A nanobody against the strand edge of a DUF6898 protein

How do you grip the edge of a β-strand? Its backbone offers hydrogen bonds to almost any partner, so recognition also depends on the side chains, and here greasy ones sit among acidic and basic neighbours. That is the problem posed by our site on a DUF6898 domain-containing protein from Hyphomicrobiales.

Here is the target: MKSPPFSDPNEPDLGEVYLEMTSIGGALKVSAIHVATGVEVSSMAPANAARADLQRLMLGKLRARLKREGRI

And here is the starting nanobody: QVQLQESGGGLVQAGGSLRLSCAASGILVSIVNVAWYRQTPGKQRERIAIIYSGGSIYYVDSVKGRFTISRDDAKNTMYLQMNSLIPEDTAVYYCNLEEPDGKVVYMFWGRGTQVTVSS

The two are predicted to dock like this:
């Protein structure tokens, strides 16, 4: 059985991304902005969400948006 | 988790002064870039003052000489001293921390505090 790769070779490097976090009530509003294109996606998350999980979620949403718009 | 709380806003007459505070928890203000932004309705947020983690300070021309950004590392708090206020300074003021981690820059925002300058 062949081991799967640790990273997805079909997930291109996006370059610089801003992850913006704003506390709202008991939650976080999280936005990811692709610096080169200005494309932004947002989500709400629990206030105690781990940064690694937020980054993974938001980069995934951002990549999906960029692919739909033909930017990558 | 990172939390930022602004205070010190309010109504002030032109020529007056205000001091804004931003208390931070969950991150040290001494090791990140710290900034003040402001926003008027219908416009994008504008960064008006920044202290880079290396200590360099920048201001936009419209506030230079009137506003002073500072940081108290012991209290983990940053400040904006605003002097000689004019009606054009009326805005919601936001504190902001920027923490680079590779190609991702984490940006943490406060909820904002209103400053209103009457003529």
């Amino acid at each position: 059985m062949k081991s799967p790769p640790f990273s997805d070779p079909n997930e291109p490097d996006l370059g610089e991304v801003y992850l913006e976090m704003t506390s709202i009530g008991g939650a976080l509003k999280v936005s990811a902005i692709h610096v080169a294109t200005g494309v932004e996606v947002s989500s709400m998350a629990p206030a105690n969400a781990a940064r690694a999980d937020l980054q993974r979620l938001m980069l995934g949403k951002l990549r999906a948006r960029l692919k739909r718009e033909g930017r990558i | 988790q990172v939390q930022l709380q602004e205070s010190g806003g309010g109504l002030v007459q032109a020529g007056g002064s205000l001091r804004l505070s931003c208390a931070a928890s969950g991150i040290l203000v001494s090791i990140v870039n710290v900034a003040w932004y402001r926003q008027t309705p219908g416009k994008q947020r504008e960064r008006i003052a920044i202290i880079y983690s290396g200590g360099s300070i920048y201001y936009v021309d419209s506030v230079k000489g009137r506003f002073t950004i500072s940081r108290d590392d012991a209290k983990n708090t940053m400040y904006l001293q605003m002097n000689s206020l004019i009606p054009e300074d009326t805005a919601v003021y936001y504190c902001n921390l920027e923490e680079p981690d590779g190609k991702v820059v984490y940006m943490f925002w406060g909820r904002g505090t209103q400053v209103t300058v009457s003529s």

Every structure and binding effect we discuss is a computer prediction, with nothing measured. Numbering runs sequentially along each chain, without an antibody scheme, and residues belong to the binder unless labelled as the target's.

At the start, the binder's CDR3 loop lies along the target strand. Lys103, Val105, Met107 and framework Trp109 make backbone hydrogen bonds with target Val17, Leu19 and Met21. Between them, Val104, Tyr106 and Phe108 cover target Leu19, Met21 and Arg51, the last on a neighbouring helix. Glu99 forms a salt bridge with target Arg51, and Lys103 with target Asp13. In each trial, a script chooses mutations to make in the best design so far, which we call the incumbent.

1. We begin with Val104→Ile and Phe108→Met, both in CDR3, and predicted binding is reduced. In the incumbent, Val104 rests on target Leu19, while Phe108 covers target Met21 and Arg51. Both replacements remain hydrophobic, yet the variant cannot be placed reliably on the target, so there are no new contacts to explain the loss. We keep the starting design.

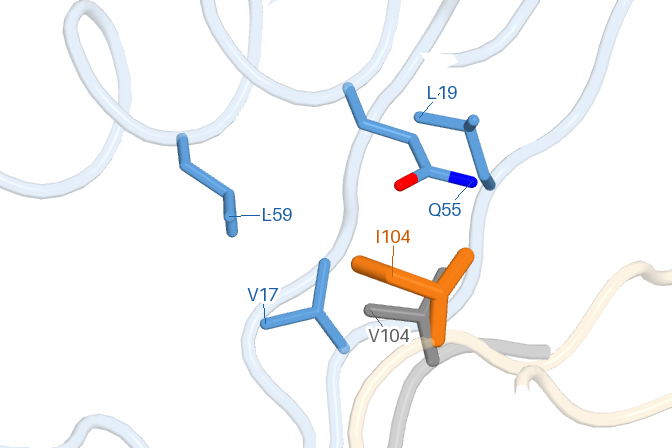
Val104→Ile beside target Val17, Leu19, Gln55 and Leu59; in all close-ups the old side chain is gray, the new one orange and the target's residues blue. Here and below, any dashes link polar atoms that lie close in one sampled model; only those that persist from model to model count as bonds in the text.

2. With Ile27→Leu in CDR1 and Val104→His, predicted binding is again reduced. Ile27 only grazes target Arg51, whereas Val104 sits against target Leu19. A polar imidazole may suit that greasy neighbour poorly, but the variant has no dependable bound structure, and we cannot separate the two mutations.

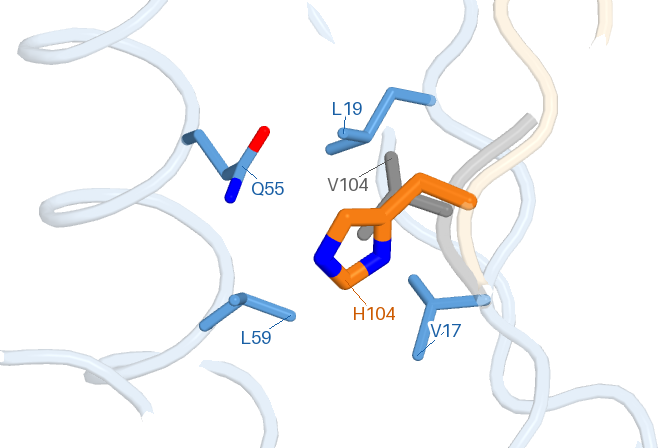
Val104→His with target Val17, Leu19, Gln55 and Leu59.

3. Now take Val104→Ile, Tyr106→Phe and Phe108→Leu: predicted binding is improved. The longer Ile104 trades target Leu19 for target Val17 and, on the helix, Leu59. Phe106 loses the tyrosine's hydrogen bond to target Gln55 but keeps its ring against target Leu19, Met21 and Arg51. Leu108 stays on target Met21 and lets go of the arginine. This row of side chains may fit the hydrophobic surface better as a set, and all three go into the new incumbent.

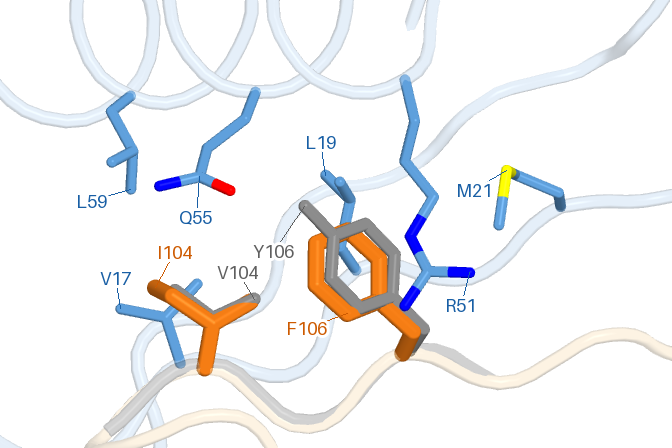
Tyr106→Phe and Val104→Ile among target Val17, Leu19, Met21, Arg51, Gln55 and Leu59.

4. Lys103→Ser, Val105→Leu and Leu108→Gln leave predicted binding greatly reduced. Serine cannot replace the lysine's salt bridge to target Asp13, and glutamine puts an amide where leucine meets target Met21. Val105, which lies on target Glu16 and Tyr18, gives up the β-branching that favors a strand. Any of these could matter, since no convincing complex emerges.

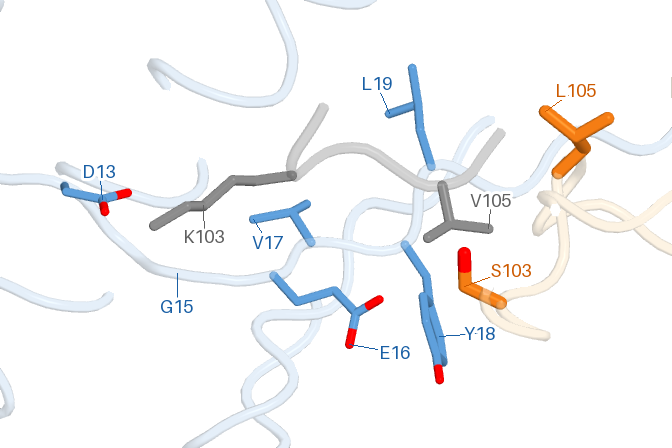
Lys103→Ser and Val105→Leu, overlaid on the incumbent's pose, near target Asp13, Glu16 and Tyr18.

5. Next come Val105→Phe, Phe106→Lys and Leu108→Gly, and predicted binding is sharply reduced. The variant's position is uncertain, so we reason from the old contacts. Lysine brings a charge to the ring's seat on target Leu19 and Met21, close to the positive target Arg51. Glycine leaves no side chain to cover that methionine, and Phe105 may crowd target Tyr18.

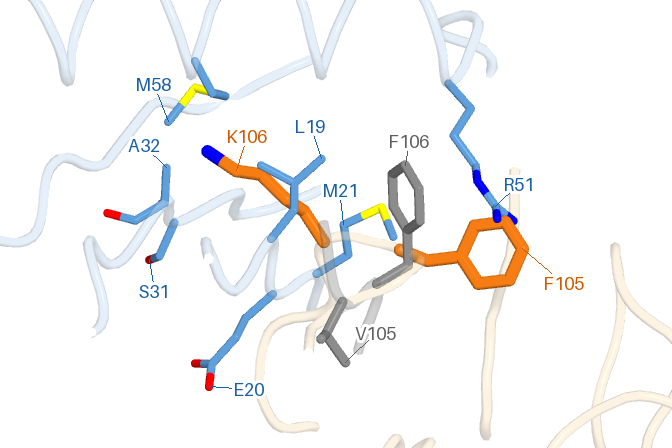
Val105→Phe and Phe106→Lys, overlaid on the incumbent's pose, near target Leu19, Met21 and Arg51.

6. For Ile104→Asp with Phe106→Val, predicted binding is strongly reduced. The incumbent's pair spans target Val17, Leu59, Leu19 and Met21, all hydrophobic. Burying a carboxylate there should be costly, and valine lacks the reach of a ring. Both explanations are inferences, because the variant finds no clear placement.

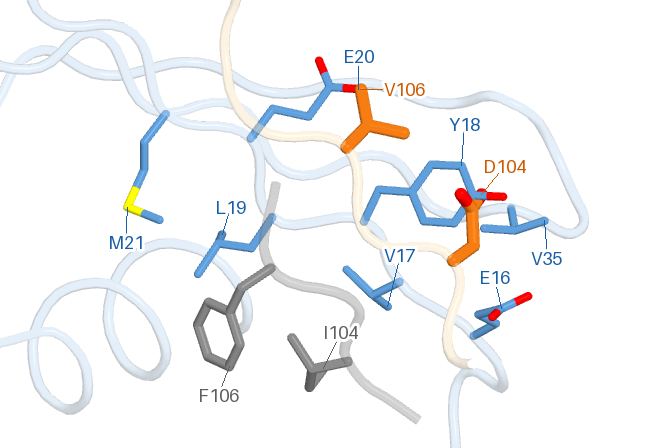
Phe106→Val and Ile104→Asp, superimposed on the incumbent's pose, along target Val17, Leu19 and Met21.

7. Combine Lys103→Ser with Val105→Trp, and predicted binding is greatly reduced. The charge that pairs with target Asp13 disappears, and a bulky indole replaces a compact residue whose backbone bonds to target Val17 and Leu19. The strand pairing may suffer, though we have no trustworthy structure in which to check. The design from trial 3 remains the incumbent.

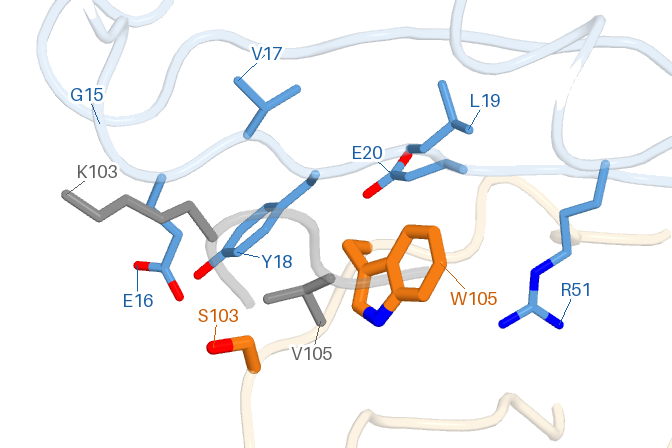
Val105→Trp and Lys103→Ser, superimposed on the incumbent's pose, near target Gly15, Glu16, Val17 and Tyr18.

8. Earlier in CDR3 we make Glu99→Leu and Pro100→Arg, and predicted binding is improved. Leu99 gives up the salt bridge to target Arg51 and only brushes that residue. Arg100, however, forms a salt bridge with target Glu16, whereas proline has no lasting contact. The new pairing on the target's acidic loop is a plausible source of the gain, although Ile104 also picks up target Gln55. Both mutations are carried forward.

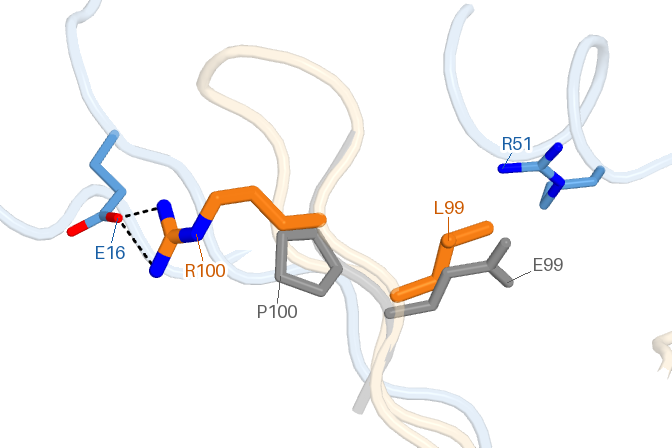
Glu99→Leu and Pro100→Arg with target Glu16 and Arg51.

9. Arg100→Pro, Ile104→Val and Leu108→Phe restore three starting residues, and predicted binding is greatly reduced. The bridge to target Glu16 goes. Val104 touches target Leu19 and Gln55 but falls short of target Leu59, while Phe108 meets target Met21 just as leucine does. With Leu99 still present, neither position 99 nor 100 has a salt bridge, which may help explain the size of the loss.

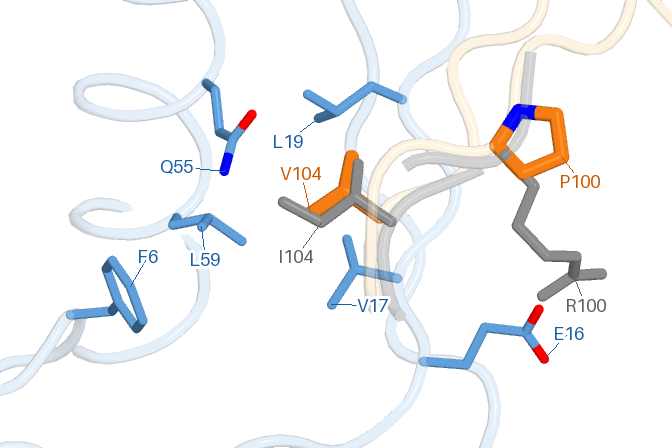
Ile104→Val and Arg100→Pro near target Glu16, Leu19, Gln55 and Leu59.

10. With Lys103→Leu and Ile104→Trp, predicted binding is reduced. Leu103 keeps the backbone bond to target Val17 and the contact with target Gly15, but cannot pair with target Asp13. Tryptophan retains target Gln55 and Leu59 and adds target Val17 and Leu19. That wider coverage may not repay the lost charge, or the large ring may carry a cost of its own.

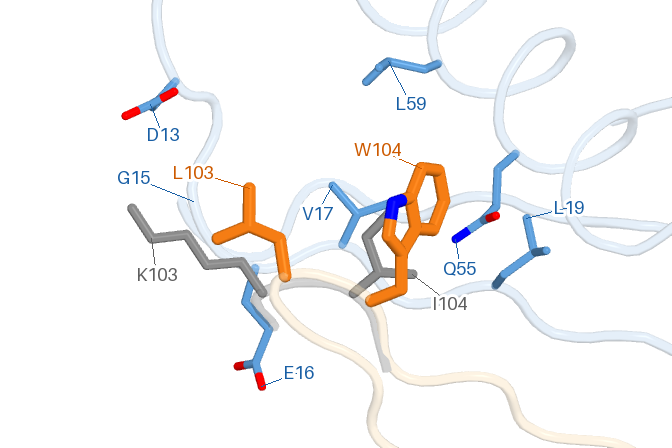
Ile104→Trp and Lys103→Leu with target Asp13, Val17, Leu19, Gln55 and Leu59.

11. We try Lys103→Trp, Val105→Leu and Leu108→Ala, and find predicted binding strongly reduced. Trp103 spreads over target Leu14, Gly15, Val17 and Leu59 but forfeits the bridge to target Asp13. Leu105 keeps its backbone bonds and loses target Glu16, and the small Ala108 still touches target Met21. Elsewhere, Asp101 gains a salt bridge to target Arg51, and Phe106 leaves target Gln55. The new contacts apparently cannot make up for those they replace.

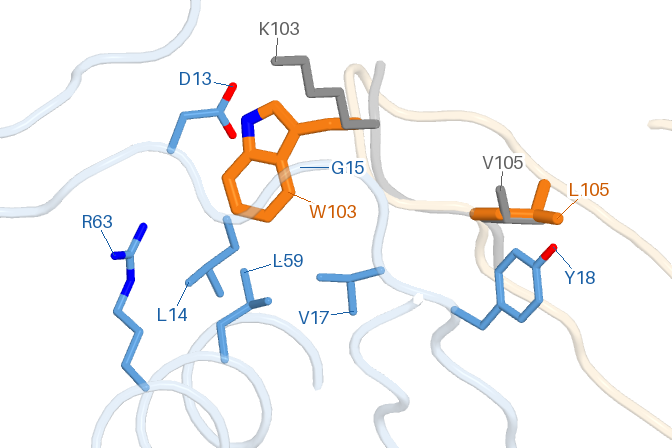
Lys103→Trp and Val105→Leu among target Asp13, Leu14, Gly15, Val17, Tyr18 and Leu59.

12. Leu99→Ile, Ile104→Gln and Val105→Ile together give sharply reduced predicted binding, and no well-defined complex. Position 99 has only a glancing contact with target Arg51 to lose, and position 105, over target Glu16 and Tyr18, stays β-branched. The largest chemical change is the polar amide replacing isoleucine against target Gln55 and Leu59. That makes Gln104 the likeliest cause, though it is not isolated.

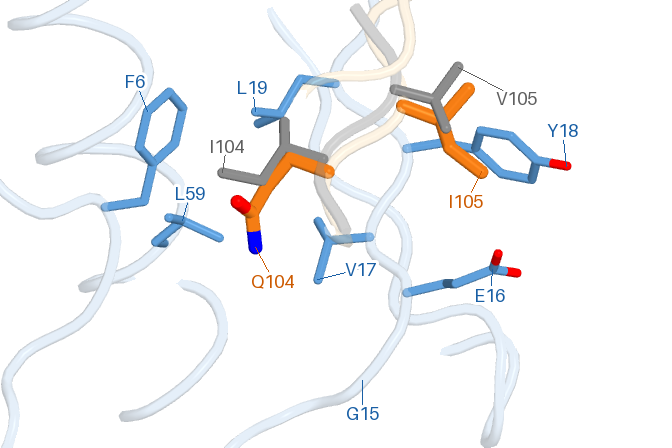
Ile104→Gln and Val105→Ile near target Glu16, Val17, Tyr18, Leu19 and Leu59.

13. Pair Leu99→Glu with Val105→Ile, and predicted binding is improved. Glu99 recovers its salt bridge to target Arg51, now with Arg100 beside it. Ile105 keeps valine's backbone bonds and its contacts with target Glu16 and Tyr18, while Phe106 slips away from target Gln55. Having both neighbouring charges paired is a reasonable explanation, and suggests that trial 8 gains despite losing the glutamate. Both mutations join the incumbent.

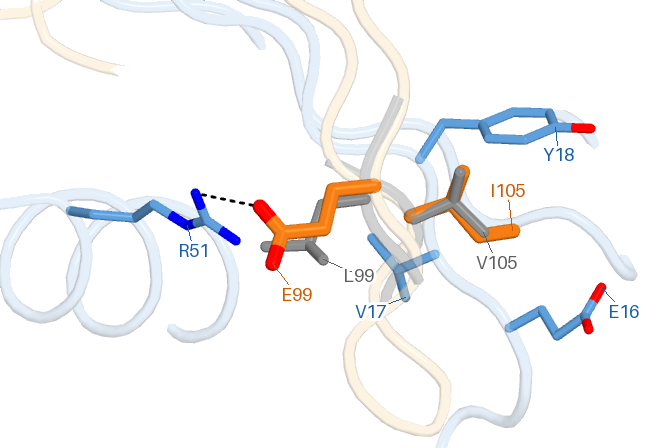
Val105→Ile and Leu99→Glu with target Glu16, Val17, Tyr18 and Arg51.

14. After Ile104→Trp and Phe106→Leu, predicted binding is reduced. Where isoleucine now touches only target Leu59, tryptophan also reaches target Phe6, Val17, Leu19 and Gln55, and Asp101 gains a hydrogen bond to that glutamine. Leu106 holds target Leu19 and Arg51 but loses target Met21, which may be the cost. As in trial 10, broader contact at position 104 does not guarantee a better design.

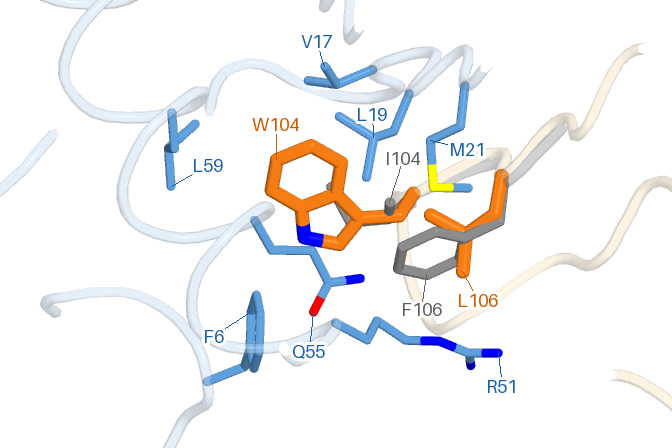
Ile104→Trp and Phe106→Leu among target Phe6, Leu19, Met21, Arg51, Gln55 and Leu59.

15. Further along the strand, Met107→Leu and Leu108→Thr leave predicted binding greatly reduced. Met107 lies against target Glu20, with its backbone bonded to target Leu19 and Met21, and Leu108 covers that methionine's side chain. Branching at 107 may fit poorly, and threonine offers less hydrophobic surface at 108. Without a reliable bound model, we cannot say which matters.

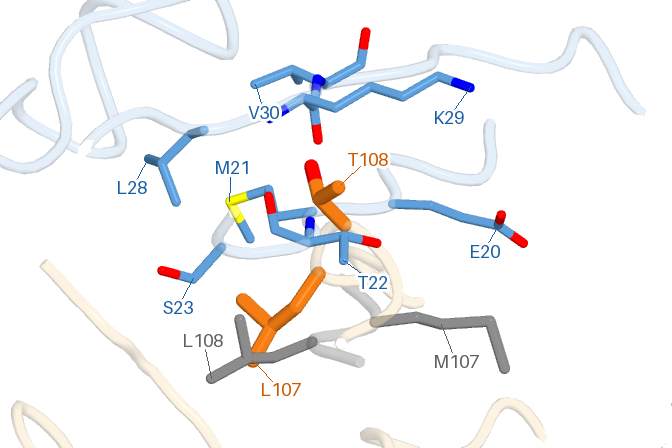
Met107→Leu and Leu108→Thr, overlaid on the incumbent's pose, near target Glu20, Met21, Thr22 and Leu28.

16. With Ile105→Val and Phe106→Tyr, predicted binding is essentially unchanged. Valine makes the same contacts as isoleucine, and tyrosine keeps the ring on target Leu19, Met21 and Arg51 while restoring the hydrogen bond to target Gln55. Either both swaps are nearly neutral or they offset each other. A hydroxyl must give up water to form such a bond, so the net gain can be small. The incumbent stays.

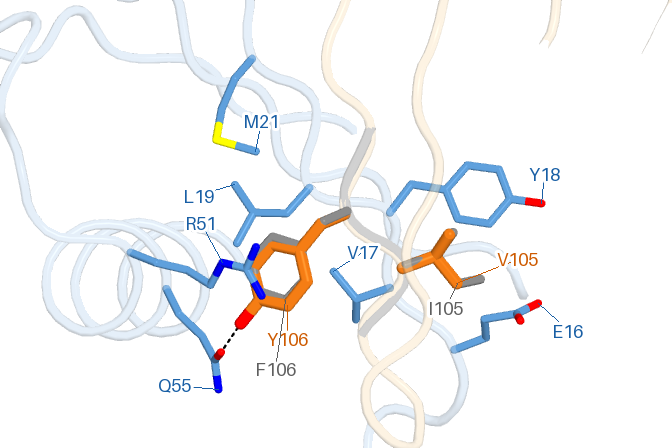
Ile105→Val and Phe106→Tyr with target Glu16, Tyr18, Leu19, Met21, Arg51 and Gln55.

17. Take Arg100→Gly with Ile105→Thr: predicted binding is strongly reduced. Both positions lose target Glu16, one its salt bridge and the other its packing, and Lys103 comes away from target Gly15. Threonine is still β-branched, touches target Tyr18 and keeps the backbone bonds. Strand pairing alone therefore seems insufficient when the hold on the acidic loop loosens.

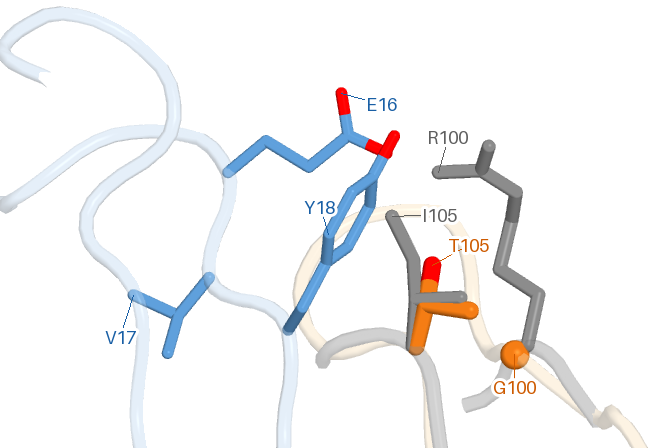
Ile105→Thr and Arg100→Gly beside target Glu16, Val17 and Tyr18.

18. Lys103→Thr and Phe106→Ile give reduced predicted binding. Thr103 preserves the backbone bond to target Val17 but lacks the bridge to target Asp13. Ile106, like leucine before it, touches target Leu19 and Arg51 and misses target Met21. Both losses echo earlier trials, and either could contribute.

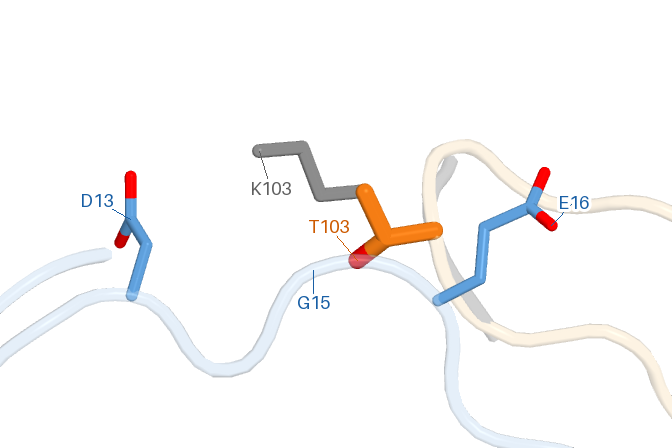
Lys103→Thr beside target Asp13, Gly15 and Glu16.

19. With Glu99→Asp and Ile104→Pro, predicted binding is greatly reduced. Aspartate keeps the charge but has a shorter reach toward target Arg51. Proline replaces the side chain that meets target Leu59 and constrains the backbone within the paired strand. Distortion there seems likely, although the variant's placement is too uncertain to show it.

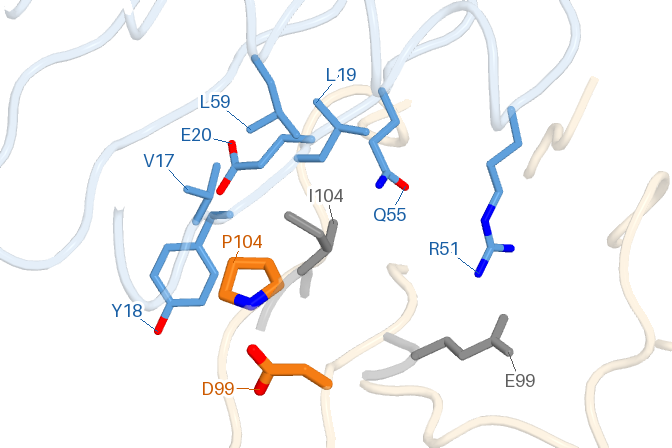
Glu99→Asp and Ile104→Pro, superimposed on the incumbent's pose, near target Val17, Leu19, Arg51 and Leu59.

The best design overall is the one from trial 13. It carries Pro100→Arg, Val104→Ile, Val105→Ile, Tyr106→Phe and Phe108→Leu, with position 99 back at its original glutamate. Its predicted binding is greatly improved over the start, and its interface is modelled with moderate confidence.

Here is its sequence: QVQLQESGGGLVQAGGSLRLSCAASGILVSIVNVAWYRQTPGKQRERIAIIYSGGSIYYVDSVKGRFTISRDDAKNTMYLQMNSLIPEDTAVYYCNLEERDGKIIFMLWGRGTQVTVSS

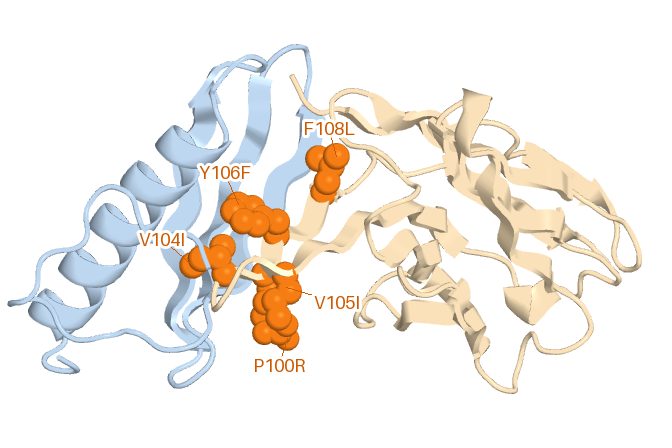
The whole final complex, with the target pale blue, the binder pale orange and the side chains that differ from the start as orange spheres.

So what does this target want? Every trial changes several residues, so preferences at single positions remain inferences. The predictions favor a binder strand from Lys103 to Trp109, paired through its backbone with target Val17, Leu19 and Met21. On one face, they favor isoleucine at 104 reaching target Leu59, phenylalanine or tyrosine at 106 spanning target Leu19, Met21 and Arg51, and leucine at 108 on target Met21. On the other, they favor isoleucine or valine at 105 over target Glu16 and Tyr18, with Met107 retained against target Glu20.

Around that strand, the predictions favor matched charges: Glu99 for target Arg51, Arg100 for target Glu16 and Lys103 for target Asp13. They argue against giving up either positive charge, putting polar or charged residues in the hydrophobic row, introducing proline or glycine into the strand, and using tryptophan at positions 103 to 105 simply to touch more of the target.